# Fitting an antibody to the heme-binding domain of nitrate reductase

The surface this antibody Fv covers is mostly helical, with a patch of leucine, isoleucine and valine flanked by acidic side chains and serines. It belongs to the cytochrome b5 heme-binding domain of nitrate reductase [NADH] from Volvox carteri. All structures here are predicted, and the binding outcomes are computed from them rather than measured.

Target sequence: PRQYTMEEVAAHNTEESCWFVHGGKVYDATPYLDEHPGGAESILIVAGADATDEFNSIHSSKAKAMLAQYYIGDLV

Starting binder: VH: QVQLVQSGAEVKKPGASVKVSCKAFGYSITFYSIHWVRQAPGQGLEWVGWIYASSGRIRYAQKFQGRVTMTRDTSISTAYMELSRLRSDDTAVYYCARAFWASETYLDSWGQGTMVTVSS VL: DIQMTQSPSSVSASVGDRVTIACQASQYLYNNLNWYQQRPGKAPQLLIYAASTLQSGVPSRFSGSGSGTDFTLTINSLQPEDFATYYCQQMKNLIVTFGGGTKLEIK

A model of the two together, with the target as the first chain:
């Protein structure tokens, strides 16, 4: 799998390119922003950052299953 | 009980800077953004920007870009807004307000406001 | 930025009246539109979010409706404590704008 630094992830923090980290894995959520039931804003606020604790705080087994389709690589 | 408590009123001269604090009680700010919203006397609400407490990521309204700095110290549950090169039309009450990360569409709790007066 | 136009800018009404306040967005918001109440000398308070969902503790005489670009706040059976200024607000893409406000005066 491709590997990314946190500095690379941090550059992807806009509606046009929206990445985040969960559990050491990097996700590209850009295609999901308009489809997210809670709205794009909750994803955009964690864009470019490690959102592990945020996702874990809301009992996210359903959300975790959905993340798999947006996986793009691992955090180094 | 959730409460946002802001620092006291400030009187400043044109050209100075002001730094307003917003301390959170009854919750951890980690999973929240803190927004700053100002209101000039007799006027409406004007958004200044937000900081997301976990990451420190910021967004400023275009009008304030270059003059505002938002920071936070999660260890004391406090957010800060600093506005530089003050001018008389910066006279306003400055509010902090929070949004939960998973509900980043609305501001569910507000501080009491801090009056900043800029006069010569 | 998305422009938010509120109308009217002020309204006078009697206790018991029904009051309707409009908010129009310059871009499509779906239901991402909120209403705040600000009593004189106080901070704003969240009243309605997601166009129609009442915040906890808000009396049922308040309701919100609309979607897309046109939104309405309705107060049924106006009470003296409803004397306040009301603001609509949107946060699409985490950029916030407020409407200009509607000042509600009780006759």
């Amino acid at each position: 799998p491709r590997q990314y630094t946190m500095e690379e992830v941090a550059a992807h923090n806009t509606e046009e390119s929206c990445w985040f980290v969960h559990g050491g894995k990097v996700y590209d959520a850009t295609p999901y922003l308009d489809e997210h039931p809670g709205g794009a804003e909750s994803i955009l606020i964690v864009a470019g950052a490690d959102a592990t604790d945020e996702f874990n705080s809301i009992h996210s087994s359903k959300a975790k299953a959905m993340l798999a389709q947006y996986y793009i690589g691992d955090l180094v | 009980q959730v409460q946002l408590v802001q620092s006291g009123a400030e009187v400043k001269k044109p050209g100075a800077s002001v730094k307003v604090s917003c301390k959170a009680f009854g919750y951890s700010i980690t999973f929240y953004s803190i927004h700053w919203v100002r209101q000039a006397p007799g006027q409406g609400l004007e958004w200044v920007g937000w900081i997301y407490a976990s990451s420190g990521r910021i967004r400023y309204a275009q009008k304030f870009q270059g003059r505002v700095t938002m920071t936070r110290d999660t260890s004391i549950s406090t957010a800060y807004m600093e506005l530089s090169r003050l001018r008389s039309d910066d006279t306003a009450v400055y509010y902090c307000a929070r949004a939960f990360w998973a509900s980043e569409t609305y501001l569910d709790s507000w501080g009491q406001g801090t009056m900043v007066t800029v006069s010569s | 930025d998305i422009q938010m136009t509120q109308s009217p800018s002020s309204v006078s009404a009697s206790v018991g009246d029904r009051v309707t306040i409009a908010c129009q967005a310059s871009q499509y918001l779906y239901n991402n539109l909120n209403w705040y109440q600000q009593r004189p000398g106080k901070a704003p308070q969240l009243l309605i979010y997601a166009a129609s969902t009442l915040q906890s503790g808000v009396p049922s005489r308040f309701s919100g409706s609309g979607s897309g670009t046109d939104f309405t706040l309705t107060i049924n059976s106006l009470q003296p404590e409803d004397f306040a200024t009301y603001y609509c607000q949107q946060m699409k893409n985490l950029i916030v704008t407020f409407g200009g406000g509607t000042k509600l005066e009780i006759k």

Binder residues carry H: for the heavy chain or L: for the light chain, and unprefixed residues belong to the target. Numbering runs sequentially along each chain and follows no antibody scheme.

## Aromatic side chains against the helices

With H:phenylalanine 31 swapped to tyrosine in CDR-H1, the binder is predicted to roughly match the current lead, which is the starting design. H:Phe31 rests against Asp53, Glu54 and Ser57. Tyrosine keeps the acidic neighbours but loses Ser57, and its hydroxyl finds no hydrogen bond to the target. Phenylalanine stays.

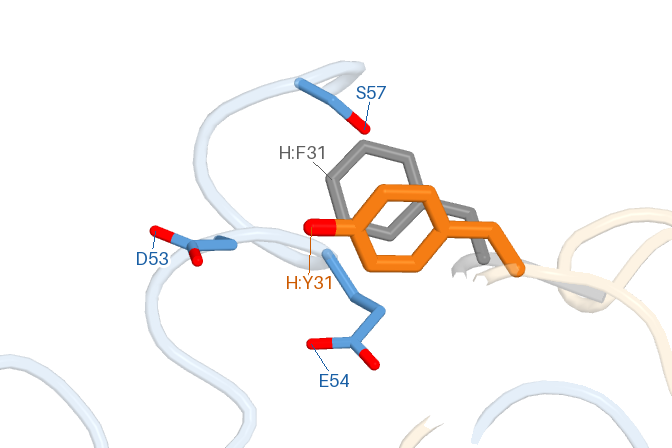
H:phenylalanine 31 to tyrosine beside Asp53, Glu54 and Ser57, with the old side chain gray, the new one orange and target residues blue. In every panel, a dashed line is a polar contact in that particular model; the text follows the consensus of the predictions, so the two can differ.

According to the prediction, swapping H:tryptophan 50 to valine in CDR-H2 makes binding far worse than in the current lead. H:Trp50 lies against Ile45 in the hydrophobic patch, whereas the valine design cannot be placed reliably on the target. Valine is probably too short to fill the indole's space, and the swap is dropped.

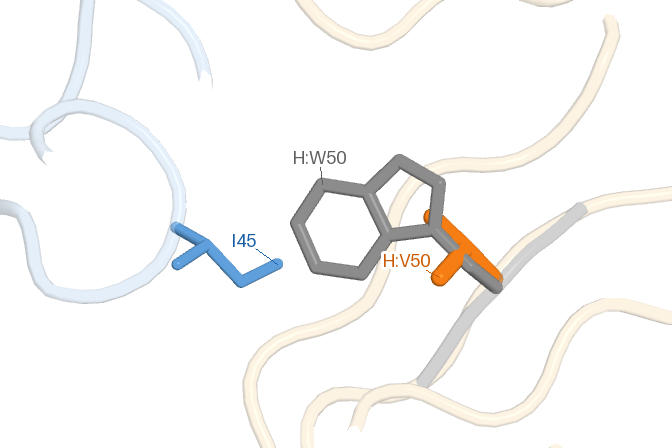
H:tryptophan 50 to valine near Ile45, with the variant overlaid on the earlier pose.

Bearing the swap of H:tryptophan 101 to leucine in CDR-H3, the binder is expected to bind far less strongly. H:Trp101 spans Ser42, Ile45, Val46, Glu54, Phe55 and Ile58, bridging separate helical stretches. Leucine yields no dependable binding geometry, suggesting that a smaller hydrophobic group cannot replace the broad ring. Tryptophan stays.

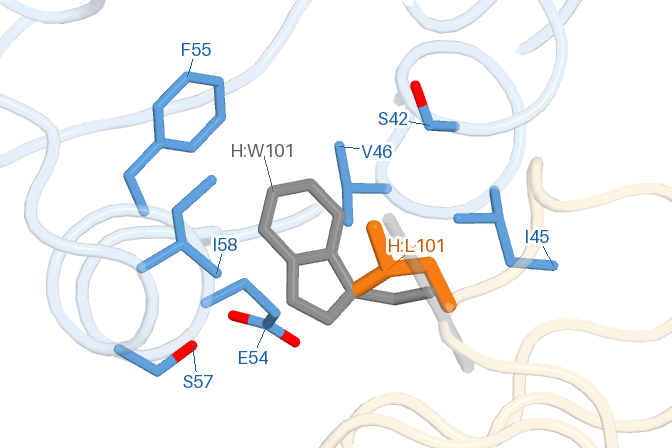
H:tryptophan 101 to leucine, overlaid on the earlier pose among Ser42, Ile45, Val46, Glu54, Phe55 and Ile58.

With H:phenylalanine 31 changed to threonine, the modelled binder is about level with the current lead. Threonine touches Asp53 and Glu54 but not Ser57. Elsewhere, H:Trp101 gains hydrogen bonds with Ser42, Ser57 and the Glu54 backbone, while H:Arg57 stops leaning on Asn13. A ring appears optional at H:31, but the lead is unchanged.

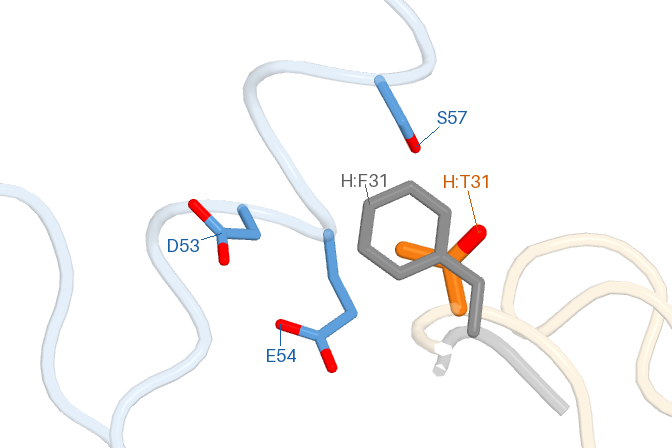
H:phenylalanine 31 to threonine beside Asp53, Glu54 and Ser57.

The prediction has the H:tryptophan 50 to leucine design binding far worse than the current lead. Where tryptophan meets Ile45, leucine leaves the complex too uncertain to read. Its extra length over valine apparently does not make up for the missing ring, and it is set aside.

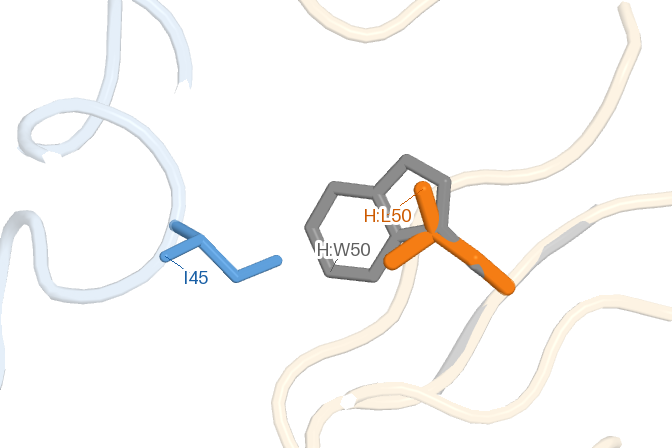
H:tryptophan 50 to leucine near Ile45, with the variant overlaid on the earlier pose.

## The hydrophobic patch and its neighbouring backbone

Carrying H:arginine 57 to methionine in CDR-H2, the binder is predicted to bind less strongly. H:Arg57 touches Asn13 and hydrogen-bonds to the backbone of Asn13 and Leu44. The methionine design has no trustworthy placement, plausibly because its long, neutral side chain cannot donate those bonds. Arginine is retained.

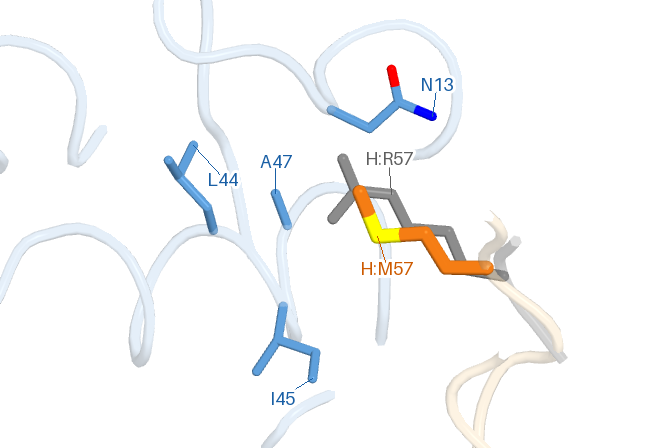
H:arginine 57 to methionine near Asn13, Leu44, Ile45 and Ala47.

With H:arginine 57 to lysine in place, computed binding is about equal to the current lead's. Lysine preserves the backbone hydrogen bonds to Asn13 and Leu44 and also reaches the Ala47 backbone. Packing against Asn13 is lost, as is the contact between H:Tyr52 and Val46. Beside methionine, this suggests that the site suits a positively charged donor, a natural partner for backbone carbonyls. The lead keeps arginine.

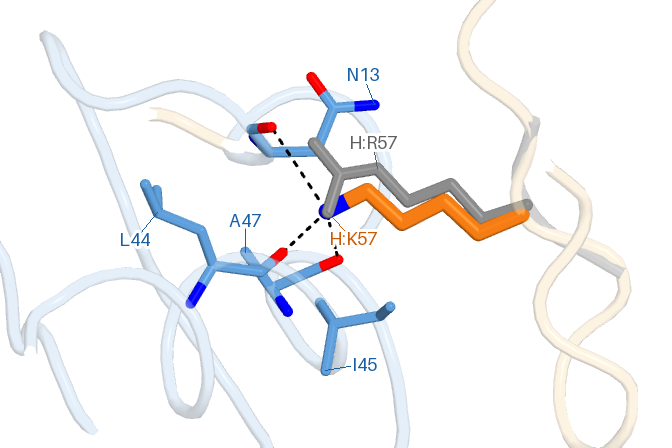
H:arginine 57 to lysine near Asn13, Leu44, Ile45 and Ala47.

By the prediction, the H:tryptophan 101 to serine design binds far worse than the current lead and is not kept. No reliable complex emerges. Serine can hydrogen-bond, but like leucine it probably lacks the surface to reach from Val46 across to Phe55 and Ile58.

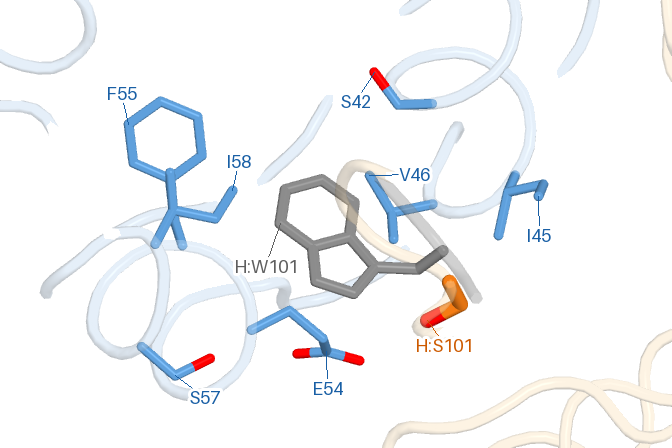
H:tryptophan 101 to serine among Ser42, Ile45, Val46, Glu54, Phe55 and Ile58.

Bearing H:tryptophan 50 to isoleucine, the binder has far weaker predicted binding, so tryptophan remains. Its position on the target is again unresolved. Valine, leucine and isoleucine all fare alike, which points to a need for the large, flat indole, either to cover Ile45 or to support nearby binder loops.

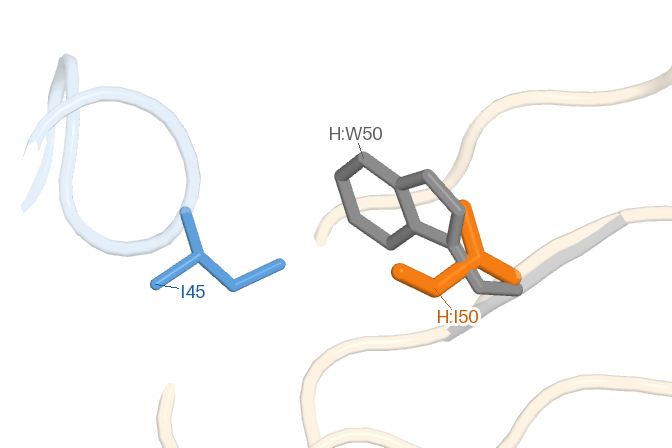
H:tryptophan 50 to isoleucine near Ile45, with the variant overlaid on the earlier pose.

With H:serine 33 swapped to isoleucine in CDR-H1, the binder is predicted to outperform the current lead. Serine only grazes Ile45, while isoleucine settles against it, and this nonpolar pairing likely explains the gain. The surroundings shift too: H:Arg57 hydrogen-bonds to the Ile45 backbone, H:Trp101 hydrogen-bonds to Ser57, and H:Thr105 meets Glu41. Packing is lost between H:Tyr52 and Val46, H:Arg57 and Asn13, and H:Trp101 and Ile45. This design becomes the current lead.

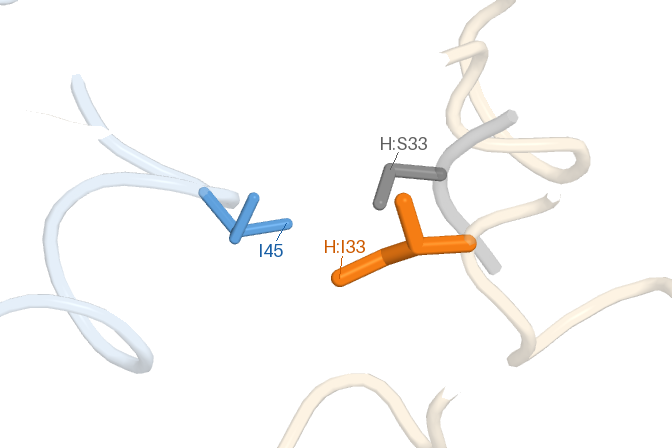
H:serine 33 to isoleucine beside Ile45.

## CDR-H2 at Glu54

According to the prediction, the H:serine 54 to methionine design binds about as well as the current lead. Serine hydrogen-bonds to Glu54, and methionine lies against that residue instead. One kind of contact may offset the other. The swap is not carried forward.

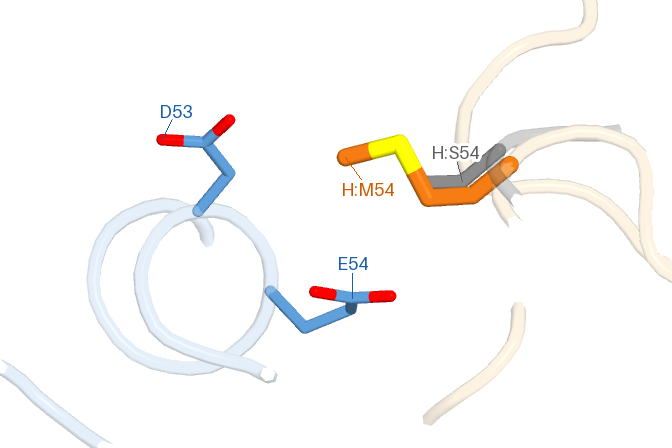
H:serine 54 to methionine beside Asp53 and Glu54.

Carrying H:tyrosine 52 to histidine, the binder is expected to hold the target far less strongly. H:Tyr52 presses against Ile45 and Glu54 and hydrogen-bonds to the latter, serving both nonpolar and acidic surface. The histidine design cannot be positioned with confidence, perhaps because its shorter, more polar ring cannot do both jobs. Tyrosine stays.

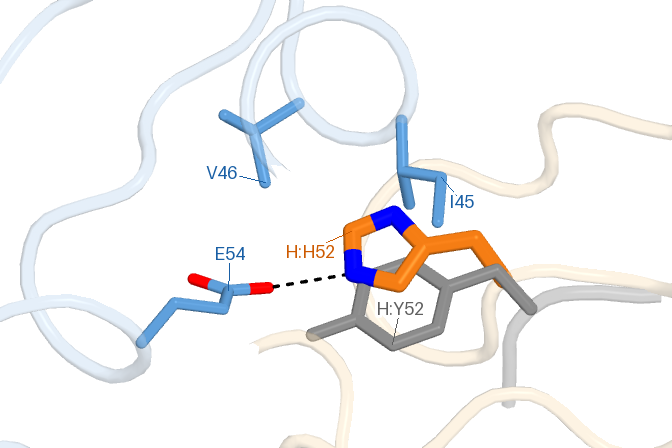
H:tyrosine 52 to histidine near Ile45, Val46 and Glu54.

## The helix at Glu41 and Ser42

With H:glutamate 104 changed to proline in CDR-H3, the modelled binder outperforms the current lead. Although H:Glu104 touches Glu41 and Ile45 in the starting design, it has no stable contact in the lead. Proline fits against Glu41, Ser42 and Ile45, while hydrogen bonds from H:Trp101 to Ser57 and from L:Asn32 to the Gly38 backbone disappear. The gain may reflect closer packing and the removal of a negative charge near Glu41. Proline joins H:Ile33 in the new lead.

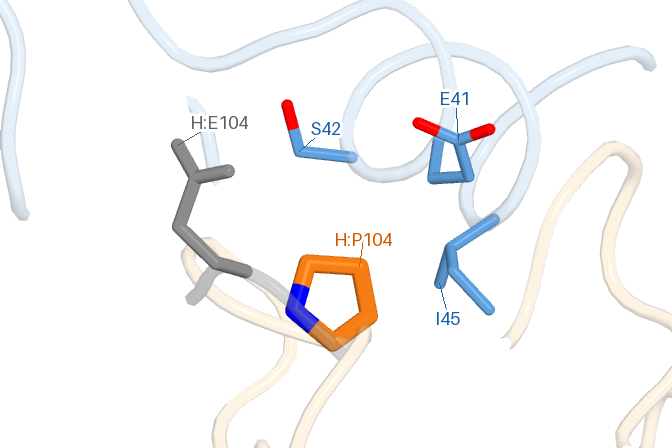
H:glutamate 104 to proline beside Glu41, Ser42 and Ile45, with the old binder overlaid on the new pose.

In the prediction, swapping L:asparagine 32 to glycine in CDR-L1 leaves binding much like the current lead's. Asparagine now only brushes Glu41, and glycine makes no lasting contact, so there seems to be little to lose. Asparagine is kept.

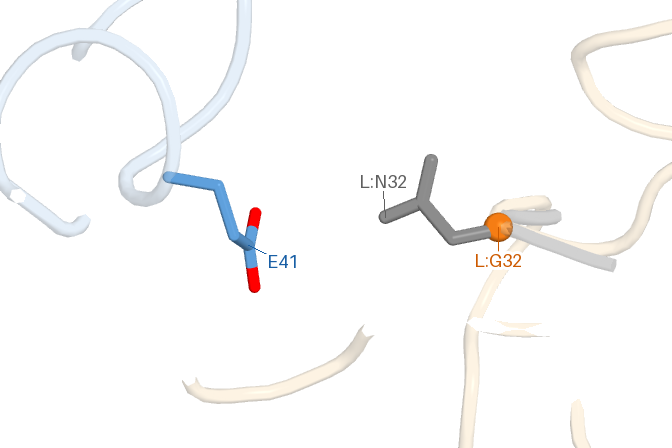
L:asparagine 32 to glycine near Glu41.

Bearing H:proline 104 to alanine, the binder is predicted to bind more strongly than the current lead. Alanine gives up Ile45 but still touches Glu41 and Ser42, and its backbone hydrogen-bonds to Ser42. The backbones of H:Trp101 and H:Ala102 gain bonds to Ser42 as well. Alanine is compact and uncharged like proline but has a backbone NH, which may let the loop engage this serine more fully. Glutamate also has that NH, so size or charge probably matters too. Alanine is adopted.

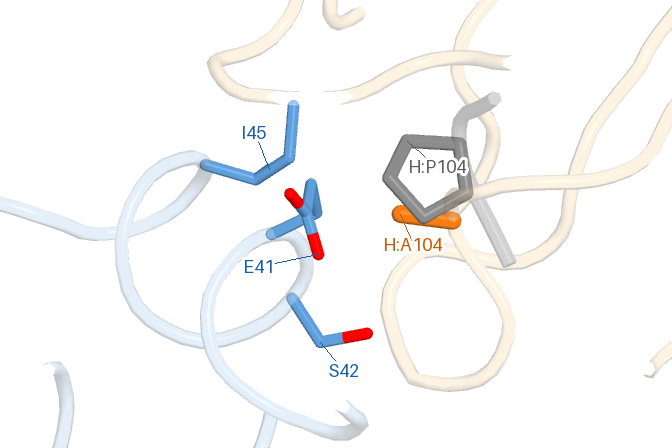
H:proline 104 to alanine beside Glu41, Ser42 and Ile45.

## The interface as a whole

The best design overall combines H:serine 33 to isoleucine with H:glutamate 104 to alanine. Its predicted binding is far better than the starting design's, and its interface is modelled with confidence.

Final binder: VH: QVQLVQSGAEVKKPGASVKVSCKAFGYSITFYIIHWVRQAPGQGLEWVGWIYASSGRIRYAQKFQGRVTMTRDTSISTAYMELSRLRSDDTAVYYCARAFWASATYLDSWGQGTMVTVSS VL: DIQMTQSPSSVSASVGDRVTIACQASQYLYNNLNWYQQRPGKAPQLLIYAASTLQSGVPSRFSGSGSGTDFTLTINSLQPEDFATYYCQQMKNLIVTFGGGTKLEIK

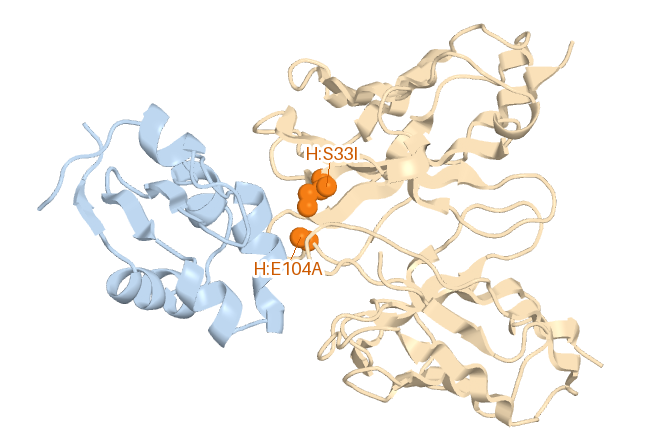
The whole final complex, with the target pale blue, the binder pale orange and side chains that differ from the start as orange spheres.

The predictions favor a core of large aromatics: H:Trp50 on Ile45, H:Tyr52 between Ile45 and Glu54, and H:Trp101 across Ser42, Val46, Glu54, Phe55 and Ile58. Around it, they favor a hydrophobic side chain such as isoleucine at H:33, a positive hydrogen-bond donor at H:57, and a small, neutral residue at H:104 whose backbone can bond to Ser42.

Positions H:31, H:54 and L:32 tolerate the swaps tried. L:Tyr30, L:Asn93 and L:Leu94 add contacts between Gly38 and Ile45, but their preferences are untested. The changes to avoid, on these predictions, are shrinking the core aromatics, removing the charged donor at H:57, and putting glutamate at H:104 beside the target's own Glu41.